Designing a minibinder against an alphaproteobacterial head-tail joining protein

The target is a head-tail joining protein from Alphaproteobacteria.

Target sequence: MSAFSRAVDAAFRNVDIASDAIYQVGGAGLQTNVRVILSSPDRVAQFSSGRFVVDSVGLEVRVADAPELAVDDMFIIGTDTYVVIGAPERDSQRLVWSAEVKLAV

Starting design: SKKEKIKSLINSLQKKVPGESKVDVDDEDDEDVLIEILVSLLSKYFKKDPSKIFKNIAEKSKEVDDDEFFDKLLKLVQ

Structure prediction before any mutation:
Amino acid sequence: MSAFSRAVDAAFRNVDIASDAIYQVGGAGLQTNVRVILSSPDRVAQFSSGRFVVDSVGLEVRVADAPELAVDDMFIIGTDTYVVIGAPERDSQRLVWSAEVKLAV
Amino acid sequence: SKKEKIKSLINSLQKKVPGESKVDVDDEDDEDVLIEILVSLLSKYFKKDPSKIFKNIAEKSKEVDDDEFFDKLLKLVQ
Repeated sequence: MSAFSRAVDAAFRNVDIASDAIYQVGGAGLQTNVRVILSSPDRVAQFSSGRFVVDSVGLEVRVADAPELAVDDMFIIGTDTYVVIGAPERDSQRLVWSAEVKLAV
Repeated sequence: SKKEKIKSLINSLQKKVPGESKVDVDDEDDEDVLIEILVSLLSKYFKKDPSKIFKNIAEKSKEVDDDEFFDKLLKLVQ
């Protein structure tokens, strides 16, 4: 097992880096418990005079925990529900999904 | 040699992170424990998701051997 894979697993185990989430395919049906990492995307500061703000969050989950991650899948973290809004991307080693999510209304 | 690279990373990061406690790793023989400590410190040092750091290191290669991985991390910390 590569140091890369072991470091990824360590990140998802770390209580300060990753969070417990309930994963639900398409926002319906079976729920499973997974570890996820939420992060702010690189984005410009909100305009003080802005009329429109696109507020989105990065989410990472291991491929093994969500093998068919897709748009409209949902993650429940505490009382918050996030929905996947863009096609997820895997890293070059195919260990981690990266997805753009937004808080569901 | 991997353990020594990991210990060197940990010691360097502990000097740079405003930490409340420092971990003595000189006698730690478990490589996975060392990796867990390293990942925690990387998160604190870069103030961001360490998986993005790892992704960038692996980005240009289909396979990154362990020595290359830790050497690139050492370069990023310095």

All structures here are computed models of target and binder together, and all binding outcomes are predictions rather than measurements.

Problem: What happens when the binder's alanine 58 is changed to histidine, in helix 3?

Solution: Predicted affinity is essentially unchanged. Like alanine, histidine rests against the target's Phe4 and Gln93 and keeps a backbone hydrogen bond with Ser92. The ring fits but finds no new partner, and the starting sequence remains the working design.

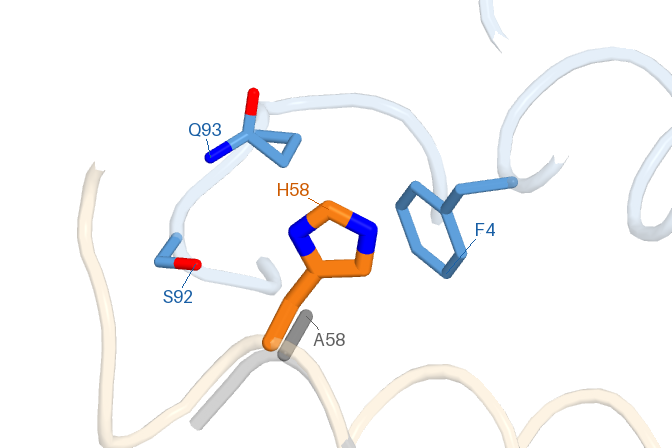
Alanine 58 to histidine beside the target's Phe4, Ser92 and Gln93, with the old side chain in gray, the new one in orange and target residues in blue. These views use one predicted model apiece and draw its polar contacts as dashes; only those that persist from model to model count as bonds in the text.

Problem: How does the binder fare with leucine 38 to methionine in helix 2 and serine 51 to leucine in helix 3?

Solution: It is predicted to bind far more tightly. Ser51 offered a hydrogen bond to the target's Glu60, whereas leucine nestles among Val8, Ala11, Phe12, Ile37, Glu60 and Val96. The binder's Lys55 gains a salt bridge to Glu60 and contact with Val96, while its Lys52 loses a hydrogen bond to the target's Ser39.

Burying leucine in this largely hydrophobic patch is a plausible explanation, since neither residue at position 38 steadily touches the target, but the mutations are not tested separately. Both enter the working design.

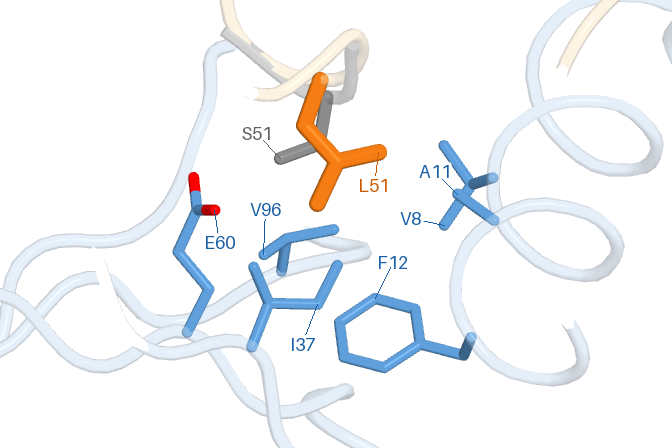
Serine 51 to leucine among the target's Val8, Ala11, Phe12, Ile37, Glu60 and Val96.

Problem: What does changing the binder's alanine 58 to methionine do?

Solution: Predicted affinity increases. Methionine keeps the contacts with the target's Phe4 and Gln93, though the backbone hydrogen bond to Ser92 disappears. Its flexible, nonpolar chain may mold to Phe4 better than a short alanine or a rigid, more polar histidine. Met58 joins the working design.

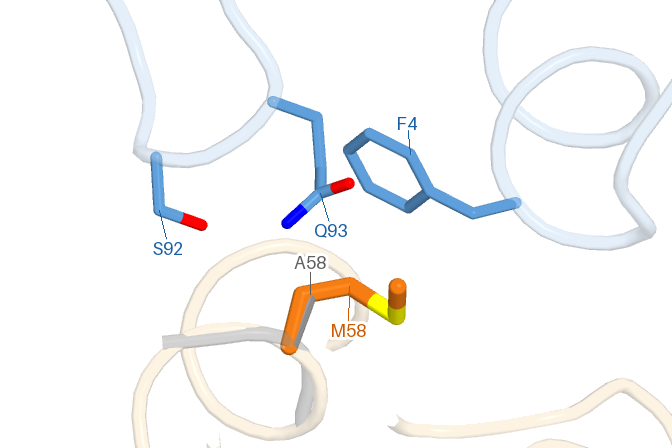
Alanine 58 to methionine near the target's Phe4, Ser92 and Gln93.

Problem: What follows from valine 39 to methionine in the binder's helix 2?

Solution: The variant is predicted to bind more weakly. Valine sits against the target's helix at Ala7, Ala10 and Ala11. Methionine keeps these partners and reaches Ile17, while the binder's Ile35 slips off Ala7. A flat run of alanines lets helices approach closely, and the longer side chain may disturb that fit. Val39 stays.

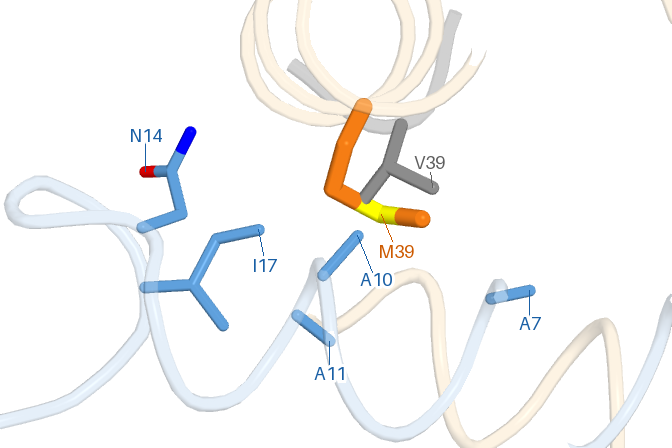
Valine 39 to methionine with the target's Ala7, Ala10, Ala11, Asn14 and Ile17.

Problem: How does the binder respond to aspartate 49 to asparagine, in the loop before helix 3?

Solution: There is no appreciable change in predicted affinity. Aspartate lies near the like charge of the target's Glu60. Neutral asparagine hydrogen bonds to that glutamate and touches Ile17 and Ile37, although the binder's Leu51 loses contact with Val96. The seemingly friendlier chemistry brings no net gain, and Asp49 remains.

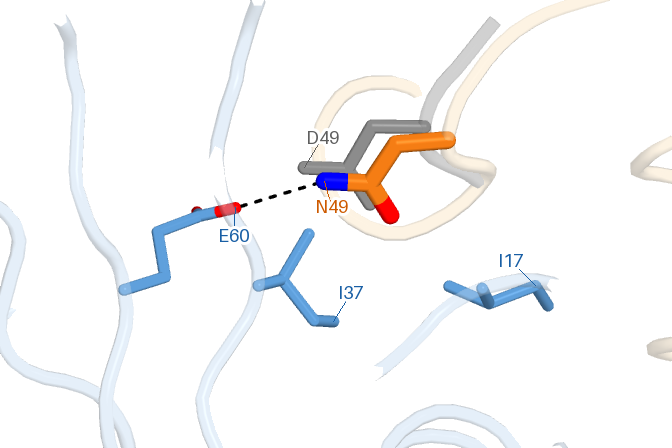
Aspartate 49 to asparagine near the target's Ile17, Ile37 and Glu60.

Problem: What is the effect of glutamate 36 to aspartate in the binder's helix 2?

Solution: Predicted binding holds steady. Either acid forms a salt bridge with the target's Arg13, whose long side chain can presumably adjust to the shorter partner. The binder's Ile35 again leaves Ala7, so that loss alone is unlikely to explain the methionine result at position 39. The working design keeps Glu36.

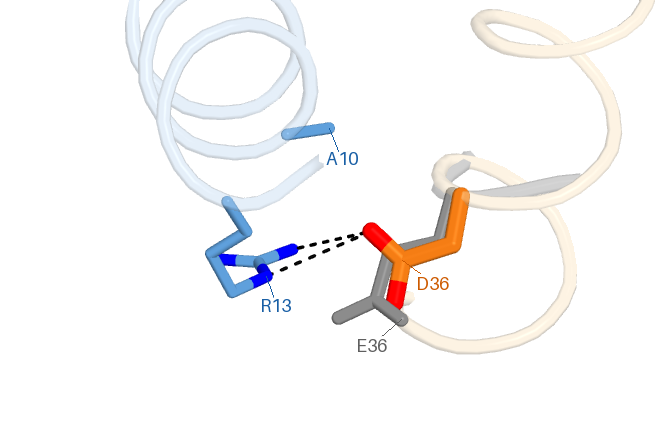
Glutamate 36 to aspartate beside the target's Ala10 and Arg13.

Problem: What comes of lysine 62 to proline, in the binder's loop after helix 3?

Solution: The two versions are predicted to bind about equally well. In the working design Lys62 has no lasting contact with the target, and proline only grazes Gln93. The loop seems to tolerate a stiffer residue without profiting from it, so lysine stays.

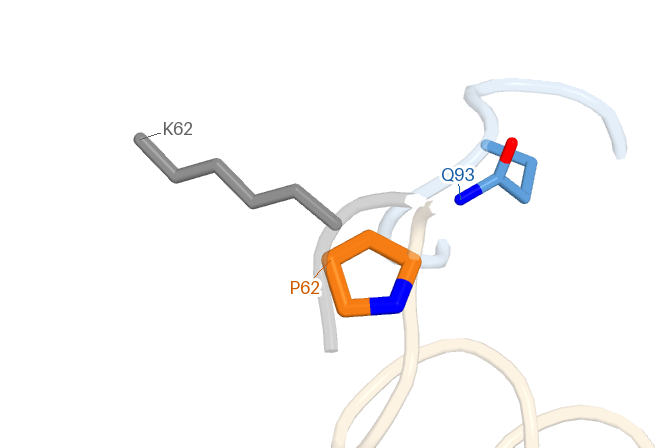
Lysine 62 to proline near the target's Gln93.

Problem: What happens with aspartate 32 to glutamine in the binder's helix 2, together with lysine 55 to tyrosine in helix 3?

Solution: Predicted affinity decreases. Glutamine gives up the salt bridge to the target's Arg6 and merely brushes Arg6, Ala10 and Arg13. Tyrosine keeps lysine's contacts with Asp91 and Val96 and adds Phe4, but loses the salt bridge to Glu60 and a hydrogen bond to Ser98. The binder's Leu51 also parts from Val96. Either lost charge pair could matter, as could tyrosine's bulk, and neither mutation is kept.

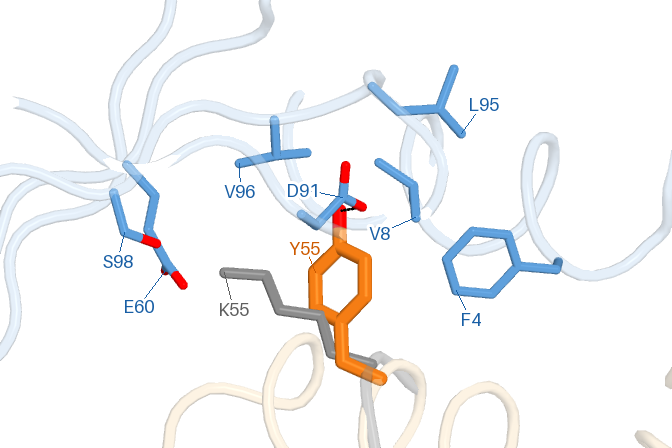
Lysine 55 to tyrosine with the target's Phe4, Val8, Glu60, Asp91, Leu95, Val96 and Ser98.

Problem: How does the binder do with aspartate 32 to threonine, plus proline 50 to leucine at the start of helix 3?

Solution: Weaker binding is predicted. Threonine hardly reaches the target's Arg6, so that salt bridge goes, while leucine leans on Ile17 as proline did. The binder's Lys44 now pairs with the target's Asp16, its Lys48 meets Ile17, and its Asp49 moves away from Glu60. Meanwhile, its Ile35 and Leu51 lose the target's Ala7 and Ala11, respectively.

The missing acid is a suspect again, but replacing a helix-starting proline may also shift the packing. Both mutations are dropped.

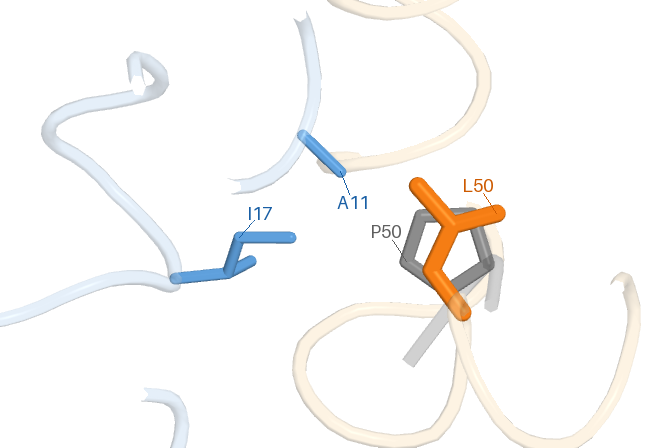
Proline 50 to leucine near the target's Ala11 and Ile17.

Problem: What if the binder's valine 39 to methionine is paired with phenylalanine 54 to tyrosine in helix 3?

Solution: Predicted affinity falls sharply. Of valine's partners on the target, methionine now retains only Ala7. Tyrosine touches Phe4 and Ala7 as phenylalanine did, but the binder's Glu36 loses its salt bridge to Arg13, and its Leu51 loses Glu60 and Val96. Methionine alone did less harm, which suggests that tyrosine's hydroxyl adds to the cost, perhaps by crowding a nonpolar site. The working design is unchanged.

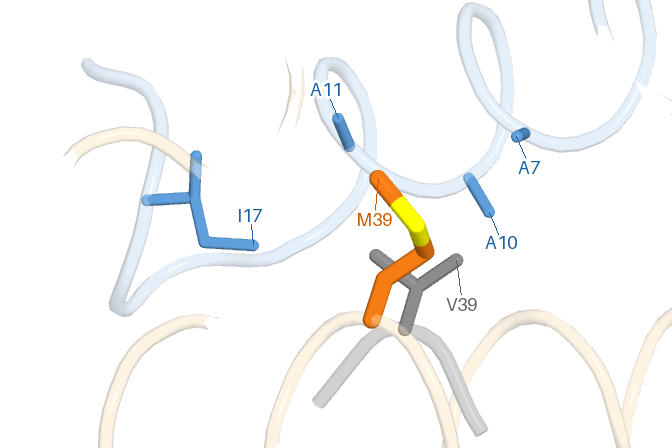
Valine 39 to methionine with the target's Ala7, Ala10, Ala11 and Ile17.

Problem: What results from the binder's aspartate 32 to glutamate, combined with phenylalanine 70 to glycine in helix 4?

Solution: This pair is predicted to bind more weakly. Glutamate keeps the salt bridge to the target's Arg6 and adds another to Arg13, while the binder's Ile35 leaves Ala7. Glycine abandons phenylalanine's contact with the target's Ala3, and its flexibility could loosen the helix. That makes glycine the likelier cause, though this trial cannot separate the two. Neither is adopted.

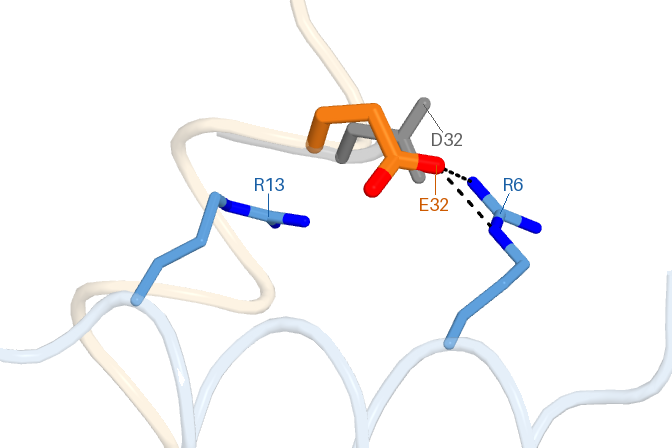
Aspartate 32 to glutamate beside the target's Arg6 and Arg13.

Problem: How do glutamate 31 to serine, in the binder's helix 2, and phenylalanine 54 to alanine work out together?

Solution: The result is a large decrease in predicted affinity. Glutamate lay along the target's Arg6 and formed a salt bridge with it, whereas serine scarcely touches it. Alanine still meets the target's Phe4 but no longer Ala7. The binder's Phe69 also loses Ala7, its Lys55 trades Val96 for Phe4, and its Lys2 moves away from the like charge of Arg6. A hollow in the hydrophobic interface and a lost charge pair probably both contribute, in unknown shares. Glu31 and Phe54 stay.

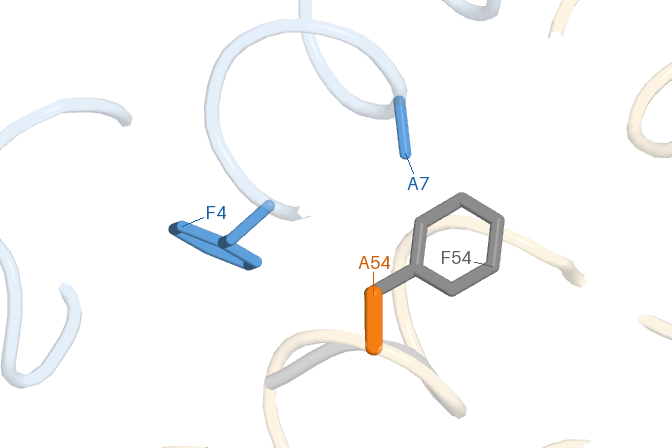
Phenylalanine 54 to alanine near the target's Phe4 and Ala7.

Problem: What does glutamate 59 to lysine do in the binder's helix 3?

Solution: Predicted affinity stays about level. Both side chains only skim the target's Ser92, so the reversed charge apparently has little to act on. Glu59 is retained.

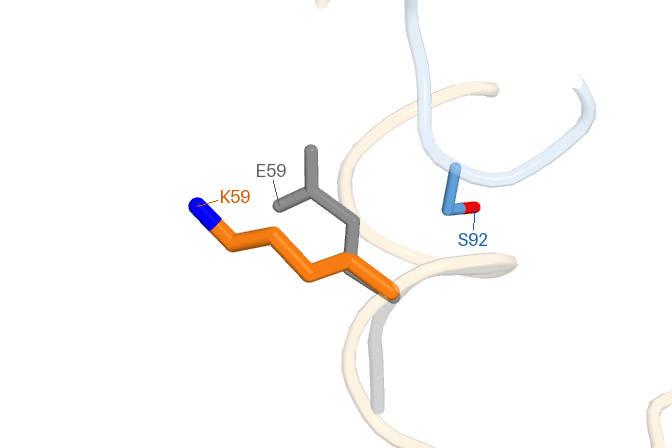
Glutamate 59 to lysine near the target's Ser92.

Problem: What happens on changing the binder's lysine 55 to isoleucine?

Solution: It is predicted to bind about as tightly as before. Isoleucine forfeits the salt bridge to the target's Glu60 and the hydrogen bond to Ser98, keeps Asp91 and Val96, and adds Phe4. Nonpolar packing may compensate for the polar losses. Tyrosine made the same exchange, so the decrease in that trial more likely reflects its bulk or the accompanying loss of the binder's Asp32. Lys55 stays.

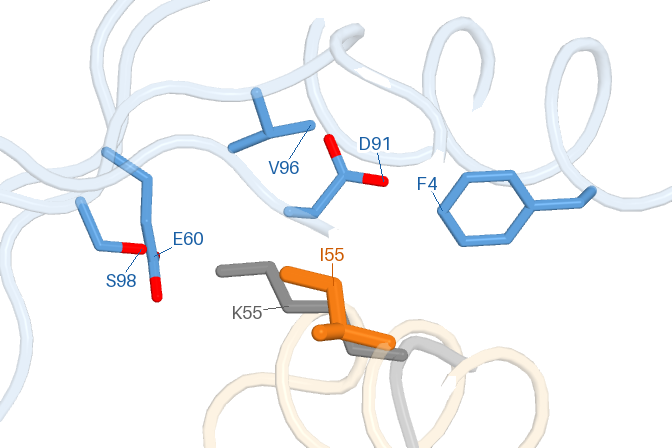
Lysine 55 to isoleucine with the target's Phe4, Glu60, Asp91, Val96 and Ser98.

Problem: How does isoleucine 35 to valine in the binder's helix 2 turn out?

Solution: The prediction shows little difference. Isoleucine touches the target's Arg6 and Ala7, and the shorter valine only Arg6. The binder's Leu51 loses Val96, and its Lys2 draws away from Arg6. The contact with Ala7 again looks dispensable, and the working design keeps Ile35.

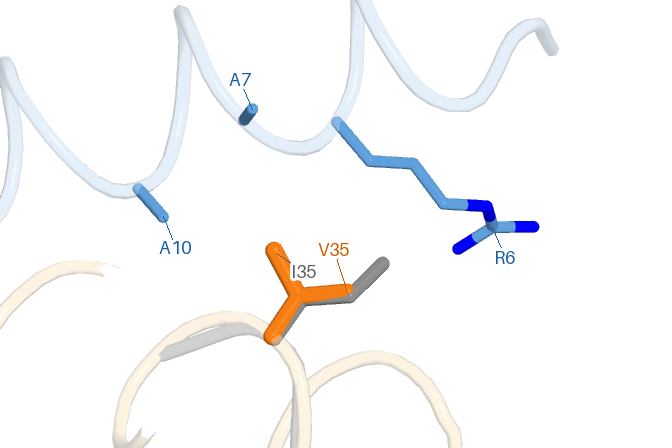
Isoleucine 35 to valine beside the target's Arg6, Ala7 and Ala10.

Problem: What does the binder's aspartate 32 to glutamate do alone?

Solution: Predicted affinity is much the same. The longer acid bridges to the target's Arg13 as well as Arg6, and the binder's Ile35 leaves Ala7. An extra salt bridge may be worth little where water competes for the charges. This result also points to the binder's Gly70 as the cause of the earlier paired decrease. Asp32 is retained.

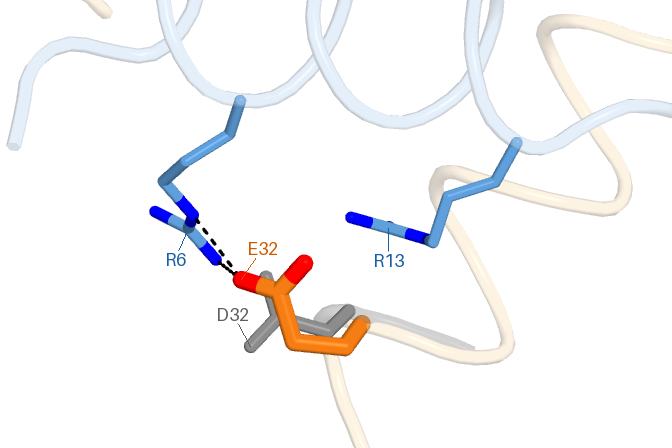
Aspartate 32 to glutamate with the target's Arg6 and Arg13.

The best design overall carries leucine 38 to methionine, serine 51 to leucine and alanine 58 to methionine. Its interface is modeled with confidence, and it is predicted to bind far more tightly than the starting design.

Final design: SKKEKIKSLINSLQKKVPGESKVDVDDEDDEDVLIEIMVSLLSKYFKKDPLKIFKNIMEKSKEVDDDEFFDKLLKLVQ

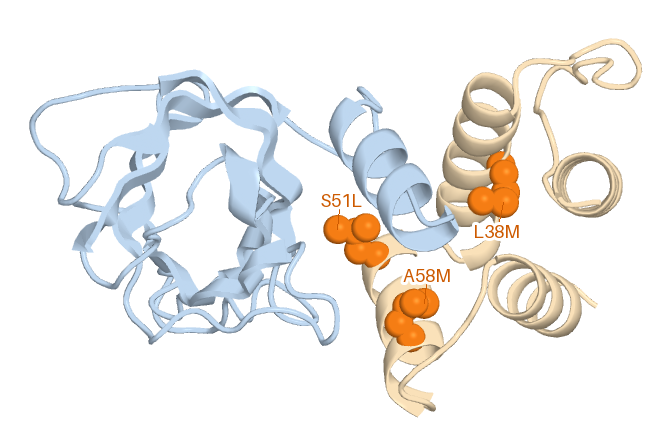
The whole final complex, with the target in pale blue, the binder in pale orange and the side chains that differ from the start as orange spheres.

For this target, the predictions favor well-fitted hydrophobic side chains flanked by acids. On the binder, that means leucine at 51 for the patch around the target's Val8, Phe12 and Val96 (tested only alongside Met38), methionine at 58 against Phe4, and compact valine at 39 against the alanines. The binder's Phe54, Phe69 and Phe70 cover the target's Ala3, Phe4 and Ala7, although Phe69 is never varied. Acids at binder positions 31, 32 and 36 meet the target's Arg6 and Arg13, with either length serving at 32 or 36. Binder position 55 accepts lysine or isoleucine, and the substitutions tried at 35, 49, 59 and 62 make little predicted difference.

The predictions argue against methionine at binder position 39 and glycine at 70. On the less certain evidence of paired mutations, they also discourage tyrosine or alanine at 54, leucine at 50, and removing the negative charge at 31 or 32.